Q: The target is an AAA family ATPase, possibly a single domain of it: MVTVTPKFSLTECAEATQLDEGLLHDWVTAIERKRQAVLYGPPGTGKTFLARHLAQHLIGGGSGFVDIVQFHPAYTYEDFIQGIRPKRVEGGLDYPSVPGRFLEFCQKAQLCGEHRCVLIIDEINRANLSQVFGELMYLLEYRDEKVYLAGGEPFSIPKNVYIIGTMNTADRSIALVDHALRRRFAFLYLAPNYEGLRKYHQSTAYPADNLIRLLTQINDKIGDPHYQIGTSFFLRQQLRSEIKSIWQLEIEPYLEEFFFDQSDKLKTLRWDAVEGQLRS

The starting minibinder is: MSIKEKSKILADKLIEALEGINNLSDEEFEERKKYIKEKFPEVLDVKKDDKQVFIKYKIDDDEGLISATYEGKNIVEVRASSKEAYFKVKLKN

Here is the predicted structure of the unmutated complex.
């Protein structure tokens, strides 16, 4: 018996993400054509949230699935593709080849026939992609080709496999965007979503309009869209009790990094300087 | 000599020719690609990225892919994969 995932329309996706349906249609078309895409933009814009919703739309009505991995600087080729892991057996140690997360994902996706399967790679730019992907980099450009893995087994990326990465542009200089990613992935930009913030807090009774004005002013001072502050930091049910902590421990450290050596500007952005603006 | 041994010898010999190739202009890369294909008959094609170079090769009836991974212009790892050969050579600092 095959389990079918409920359909999830682009209209439903637009409502959940507060993004324009026409834009989402264009993005889905790009993902369908390219088979892999990166959602990128400044921190706090809901990139992973959108990736999950786009993935749900892509697999809806079929028997495929969504999986997610998070990259980090210590992530390895053996974690992602395959590795040799010592295994205790009678007579000592054996050294079997063990599939990594991507190979496992592809093996499962092959069992789904034509039904789409989506792998979300969260924070894709935090790992050394050339080392982690290895020969996968070649296959991502040449999807119809094959390579050989350990043991002489041929491998190609299944036709029903789609990849959605997320990338925080403020964590890396935009000048260092990997050319390998640019050739292989469609790039889809997310900006701060103030209306989504307002709508979220209609049900929490937090007075979001003052926060939106403050964030707009800060983002105007930042200027560069890749370094602006998104609104997802403030999508909290108990924002009234949490906002001081969020500001001091998450927003201020980011602003200190961006406005390095601009102490006069930073002084106006500390919690004690902005707290009064956020009241009622 | 086995295909695996021939593949390892090819990968080792390619290292010098691949130094810095990832930082070449498109025109310089095409000249280096021609040089590699002339010097190494086993090489069918060479493609480059920022941080990797891929070499399609054939030894006897075994087709494979050699990938060189770079940090800056220095090769830090070379992998080879084919039906008969699957190995890596890790190049230290």
């Amino acid at each position: 018996m095959v389990t079918v995932t409920p359909k999830f329309s682009l209209t439903e996706c637009a409502e959940a993400t507060q993004l324009d349906e026409g834009l989402l249609h264009d993005w889905v078309t790009a993902i369908e054509r390219k088979r892999q895409a990166v959602l990128y933009g400044p921190p706090g814009t809901g990139k992973t949230f959108l990736a999950r919703h786009l993935a749900q739309h892509l697999i809806g009505g079929g028997s495929g699935f969504v999986d997610i991995v998070q990259f980090h600087p210590a992530y390895t080729y053996e974690d992602f593709i395959q590795g040799i892991r010592p295994k205790r057996v009678e007579g000592g140690l054996d050294y079997p080849s063990v599939p990594g997360r991507f190979l496992e994902f592809c093996q499962k996706a092959q069992l789904c026939g034509e039904h789409r399967c989506v792998l979300i790679i969260d924070e894709i730019n935090r790992a050394n992609l050339s080392q982690v992907f290895g020969e996968l980099m070649y296959l991502l450009e040449y999807r119809d080709e094959k390579v050989y893995l350990a043991g002489g087994e041929p491998f190609s990326i299944p036709k029903n496999v789609y990849i959605i990465g997320t990338m925080n542009t403020a964590d890396r200089s935009i000048a260092l965007v990997d050319h390998a990613l640019r050739r292989r992935f469609a790039f889809l930009y997310l900006a701060p979503n103030y209306e989504g913030l307002r709508k979220y807090h209609q049900s929490t009774a937090y007075p979001a309009d003052n926060l939106i004005r403050l964030l707009t002013q800060i983002n105007d001072k930042i200027g560069d869209p890749h370094y602006q502050i998104g609104t997802s930091f403030f999508l909290r049910q108990q924002l009234r009790s949490e906002i001081k902590s969020i500001w001091q421990l998450e927003i201020e450290p980011y602003l200190e990094e961006f406005f390095f050596d601009q102490s006069d500007k930073l002084k106006t952005l500390r919690w004690d300087a902005v707290e009064g603006q956020l009241r009622s | 000599m086995s295909i695996k041994e021939k593949s390892k010898i090819l990968a080792d010999k390619l290292i010098e020719a691949l130094e810095g190739i990832n930082n070449l202009s498109d025109e310089e890369f095409e000249e280096r690609k021609k040089y590699i294909k002339e010097k190494f008959p086993e090489v069918l094609d060479v493609k480059k990225d920022d941080k990797q170079v891929f070499i399609k090769y054939k030894i006897d009836d075994d087709e494979g892919l050699i990938s060189a991974t770079y940090e800056g212009k220095n090769i830090v790892e070379v992998r080879a994969s084919s039906k008969e050969a699957y190995f890596k050579v890790k190049l230290k600092n």

A: All structures and outcomes here are computed predictions, and real binding may differ.

Q: What does tyrosine in place of the binder's Ser67 do?

A: It is predicted to boost binding and is carried forward. Serine, on the third strand, has no lasting contact. Tyrosine lies against the target's Gly134 and Glu135 and hydrogen-bonds to the latter, so its longer reach probably fills a gap. Elsewhere, the binder's Lys88 loses a salt bridge to target Glu78.

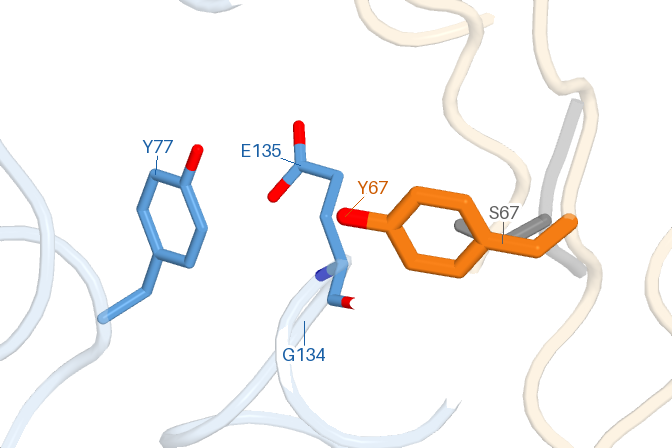
Tyrosine (orange) in place of binder Ser67 (gray), with target Tyr77, Gly134 and Glu135 (blue). Dashes in these pictures mark polar contacts in a single prediction; some don't hold up in repeat predictions, and the text doesn't count them.

Q: And glycine in place of Ser81, on the binder's fourth strand?

A: The modelled interface improves, and glycine is kept. Serine hydrogen-bonds to the backbone of target Tyr148, which glycine only grazes. That bond seems dispensable, but the contacts leave the gain unexplained.

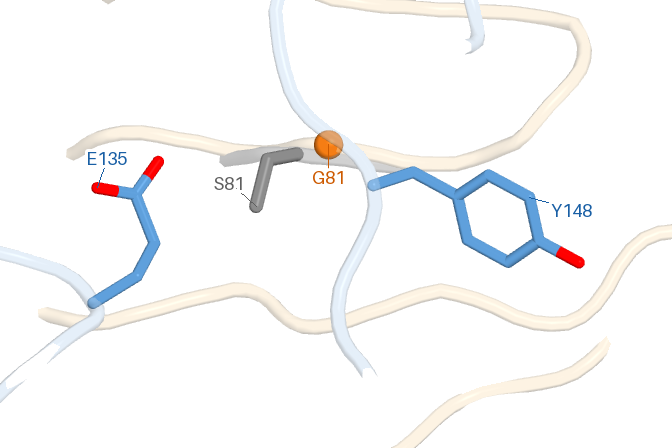
Glycine in place of Ser81, with target Glu135 and Tyr148.

Q: What about phenylalanine in place of Ile66 with glutamate in place of Lys88?

A: The pair is expected to help, and both stay. Binder position 66 has no steady contact either way. Glu88 sits near the like-charged target Glu78, and the binder's Tyr67 and Tyr86 lose hydrogen bonds. None of this explains the improvement, and neither substitution can be credited alone.

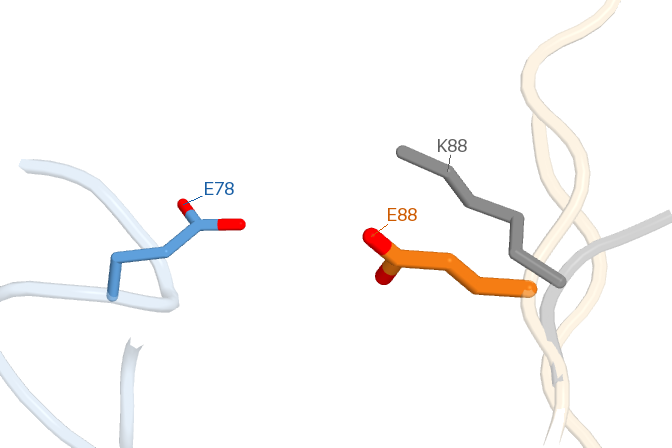
Glutamate in place of Lys88, with target Glu78.

Q: How does glutamate in place of the binder's Asp60 fare?

A: Predicted binding is essentially unchanged, so the best design so far stands. Both acids sit in a loop without settled contact with the target.

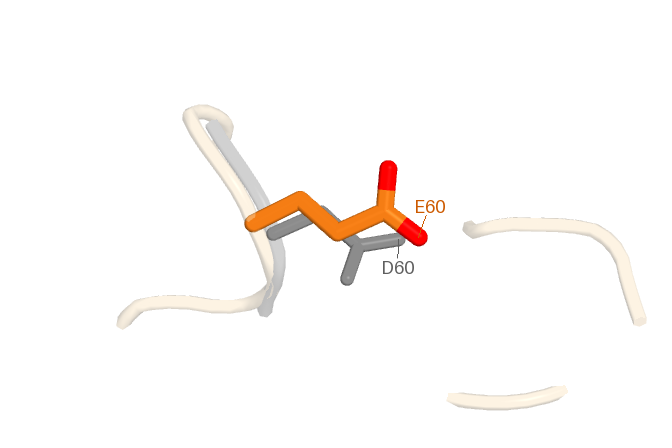
Glutamate in place of Asp60, with no target residue near enough to draw.

Q: What happens with alanine in place of the binder's Leu65?

A: The modelled interface deteriorates sharply, and leucine stays. From the third strand, leucine rests against the target's Tyr138 and Val147. Alanine reaches neither, and the binder's Asp50 also loses contact with target His179 and Ala180. Covering that hydrophobic patch probably helps seat the whole binder.

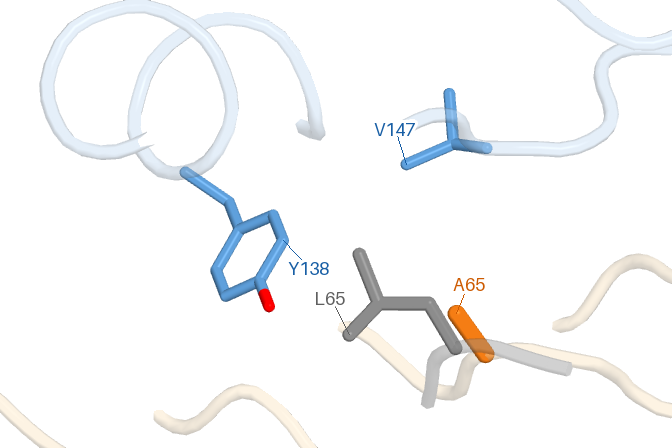
Alanine in place of Leu65, with target Tyr138 and Val147.

Q: And glutamate in place of Phe54 plus glutamine in place of Glu77?

A: This mutant is predicted to diminish binding greatly and is dropped. It has no reliable placement on the target. The binder's Phe54, on the second strand, covers target Met137 and Tyr138, while its Glu77 only brushes target Gln131. A charge on that greasy surface is the likelier cause, though the pair is not separated.

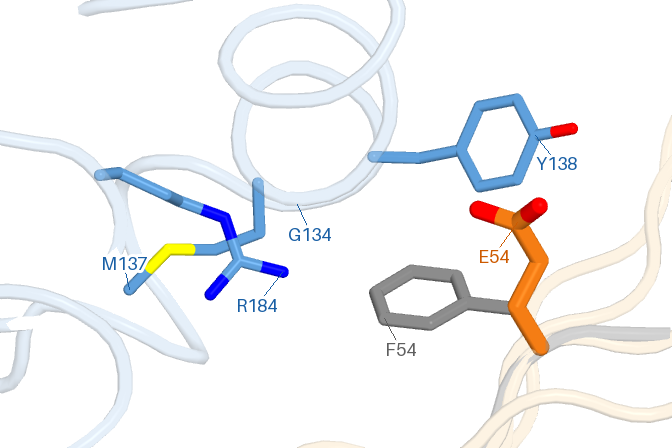
Glutamate in place of Phe54, overlaid on the earlier pose, with target Met137 and Tyr138.

Q: What of leucine in place of Phe54 with phenylalanine in place of Tyr67?

A: They are expected to hurt, and neither is kept. Leucine retains target Tyr138 but loses Met137. Phenylalanine, lacking the hydroxyl, leaves target Gly134 and lies against Glu135, Tyr138 and Val147. Hydrophobicity alone may not suffice here, though either substitution could be responsible.

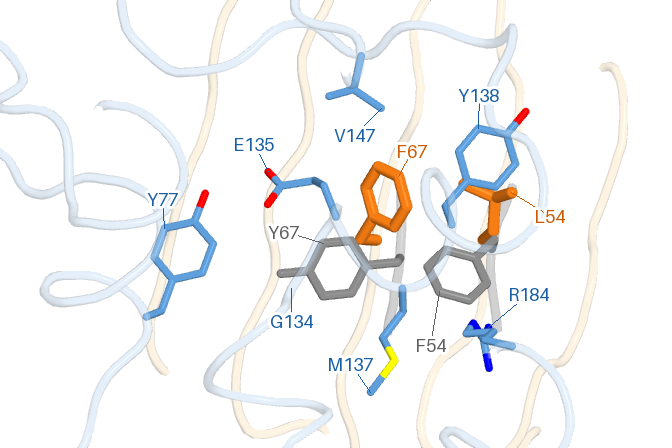
Leucine in place of Phe54 and phenylalanine in place of Tyr67, with target Glu135, Met137, Tyr138 and Val147.

Q: How about isoleucine in place of Lys56, isoleucine in place of Leu65 and leucine in place of Tyr86?

A: Predicted binding diminishes steeply, so all are discarded. No trustworthy pose emerges. In the best design so far, these strand residues each touch the target: Lys56 pairs with Glu145, Leu65 covers Tyr138 and Val147, and Tyr86 meets Leu149 and Ala150. Disturbing any could be costly.

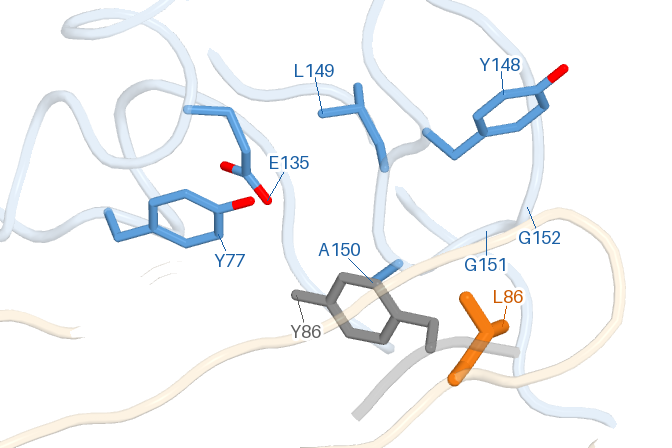
Leucine in place of Tyr86, with target Tyr77, Leu149 and Ala150.

Q: And serine in place of Asp50, leucine in place of Ser82 and leucine in place of Lys83?

A: These loop substitutions are expected to hurt badly and are set aside. The binder's position becomes uncertain. Its Asp50 had hydrogen-bonded to the backbone of target His179 and Ala180, while Lys83 leaned on target Tyr148 and Ser82 skimmed it. Serine may replace aspartate's carboxylate poorly, but the blame cannot be divided.

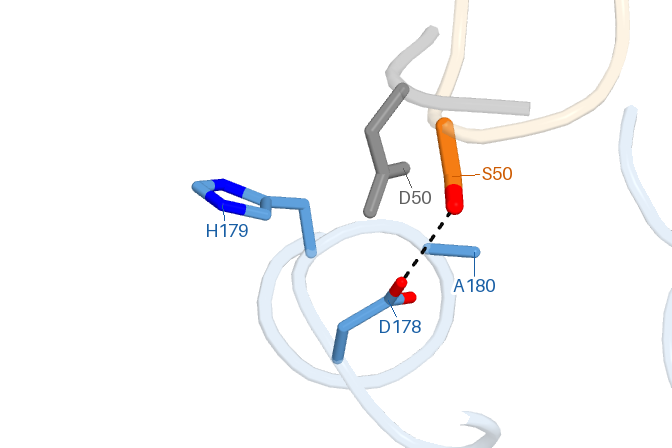
Serine in place of Asp50, with target Asp178, His179 and Ala180.

Q: What comes of glutamate in place of Asp49 with glutamine in place of Arg79?

A: The modelled interface deteriorates, and the mutant is not retained. The binder's loop residue Asp49 forms salt bridges with target Arg183 and Arg184; its fourth-strand Arg79 lies on target Tyr77 and pairs with Glu78. The mutant docks differently, with Glu49 grazing target Arg182 and Gln79 bonding to the backbone of target Phe185 and Phe187. The original charge pairs may help orient the binder.

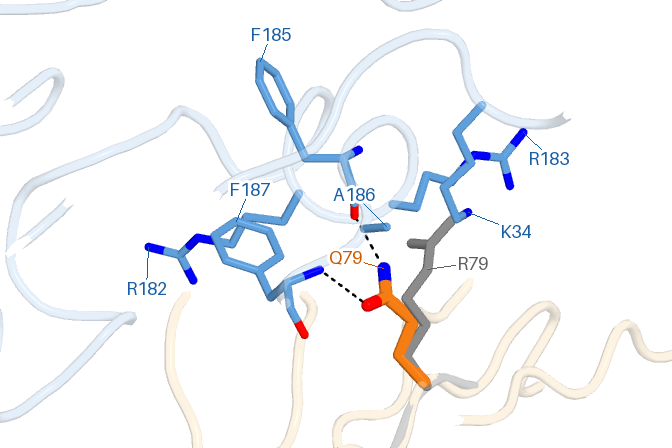
Glutamine in place of Arg79, with the old binder overlaid on the new pose, near target Arg182, Phe185 and Phe187.

Q: What about glutamate in place of the binder's Asp50?

A: The modelled interface holds about level, and aspartate remains. Glutamate gives up the backbone hydrogen bonds but still touches and hydrogen-bonds to target His179, suggesting that either acid fits.

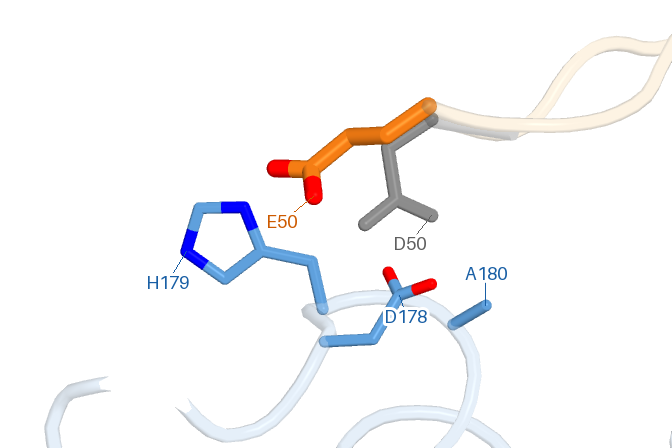
Glutamate in place of Asp50, with target Asp178, His179 and Ala180.

Q: And methionine in place of the binder's Arg79?

A: A large drop in binding is predicted, so arginine stays. Methionine keeps neither the contact with target Tyr77 nor the salt bridge to Glu78, and new polar contacts elsewhere do not compensate. Arginine's flat, positive tip probably suits this aromatic and acidic corner.

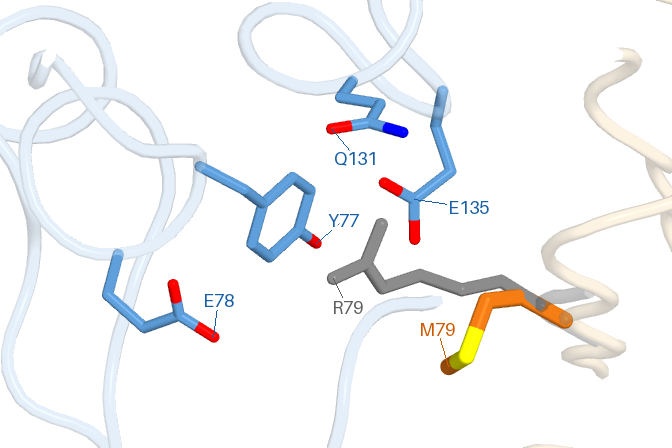
Methionine in place of Arg79, with target Tyr77 and Glu78.

Q: How do glutamate in place of Asp60, leucine in place of Gly81 and phenylalanine in place of Leu91 fare?

A: Together they are predicted to boost binding, and all are carried forward. Leucine reaches target Glu135, where glycine only skimmed Tyr148, and the binder's Tyr67 hydrogen-bonds to that glutamate's side chain and backbone. Glu60, neutral alone earlier, and Phe91 make no steady contact. Leucine is a plausible contributor but is not isolated. Binder Arg79 loses its salt bridge, so its contact with target Tyr77 may matter more.

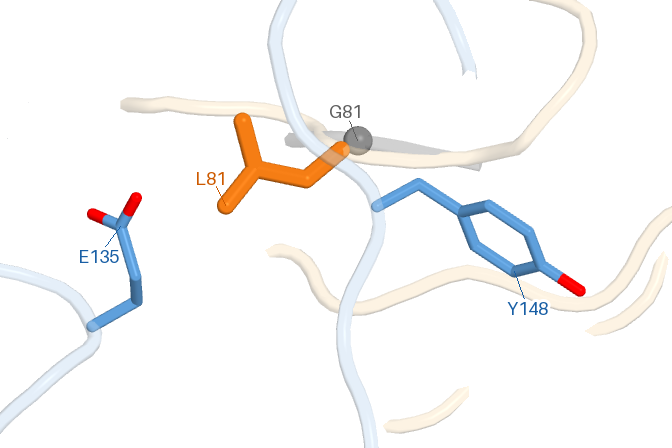
Leucine in place of Gly81, with target Glu135 and Tyr148.

Q: What about tyrosine in place of Lys56 with valine in place of Lys83?

A: The modelled interface deteriorates severely, and both lysines stay. The mutant finds no dependable pose. Binder Lys56 lies along target Tyr138 and pairs with Glu145, while Lys83 rests on target Tyr148. Neither replacement offers a flexible chain with a positive tip, though which loss matters is unresolved.

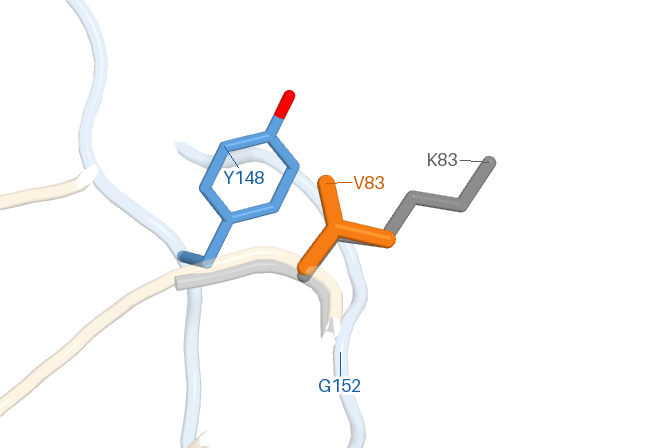
Valine in place of Lys83, overlaid on the earlier pose, with target Tyr148 and Gly152.

Q: And alanine in place of Lys47, arginine in place of Lys48 and histidine in place of Glu63?

A: The combination is expected to hurt and is left behind. On the binder's first strand, alanine loses lysine's contact with target Tyr142. Positions 48 and 63 only brush target Arg183 and Tyr148, respectively, before and after, making the shortened side chain the likeliest cause.

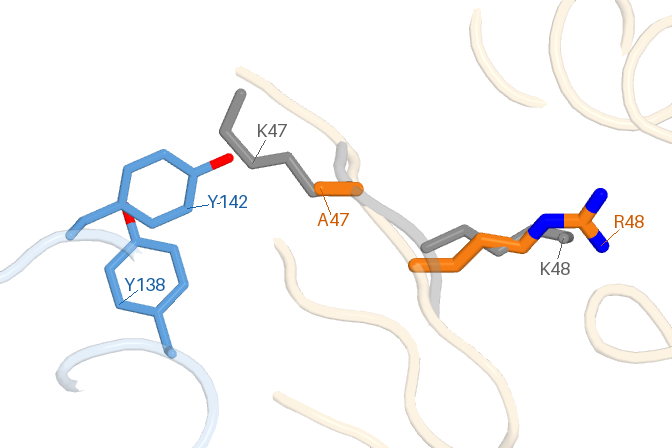
Alanine in place of Lys47 and arginine in place of Lys48, with target Tyr138 and Tyr142.

Q: Which design is best overall?

A: The one carrying Glu60, Phe66, Tyr67, Leu81, Glu88 and Phe91. Its interface is confidently modelled, and it is predicted to bind far better than the start: MSIKEKSKILADKLIEALEGINNLSDEEFEERKKYIKEKFPEVLDVKKDDKQVFIKYKIEDDEGLFYATYEGKNIVEVRALSKEAYFEVKFKN

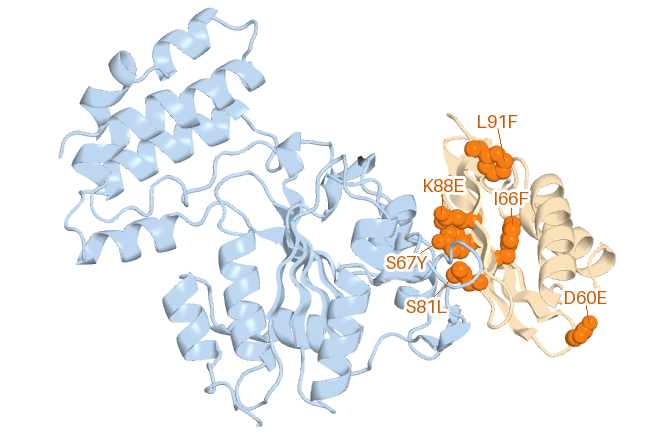
The final complex, with the target pale blue, the binder pale orange and the substituted side chains as orange spheres.

Q: What does this target want from a binder?

A: The predictions favor a sheet with bulky hydrophobic residues, Phe54 and Leu65, over the target's Met137, Tyr138 and Val147, and with Tyr67 and Leu81 against target Glu135. Around these, they favor long, positive binder side chains lying on target tyrosines: Lys47 on Tyr142, Lys56 on Tyr138 beside Glu145, Arg79 on Tyr77 and Lys83 on Tyr148. In the binder's loop, Asp49 suits target Arg183 and Arg184, and either acid at position 50 suits target His179.

They disfavor shrinking the hydrophobic residues, placing charge among them, or exchanging those lysines and the arginine for uncharged residues. The clearest evidence concerns Tyr67, Leu65 and Arg79, since most other preferences rest on combined substitutions.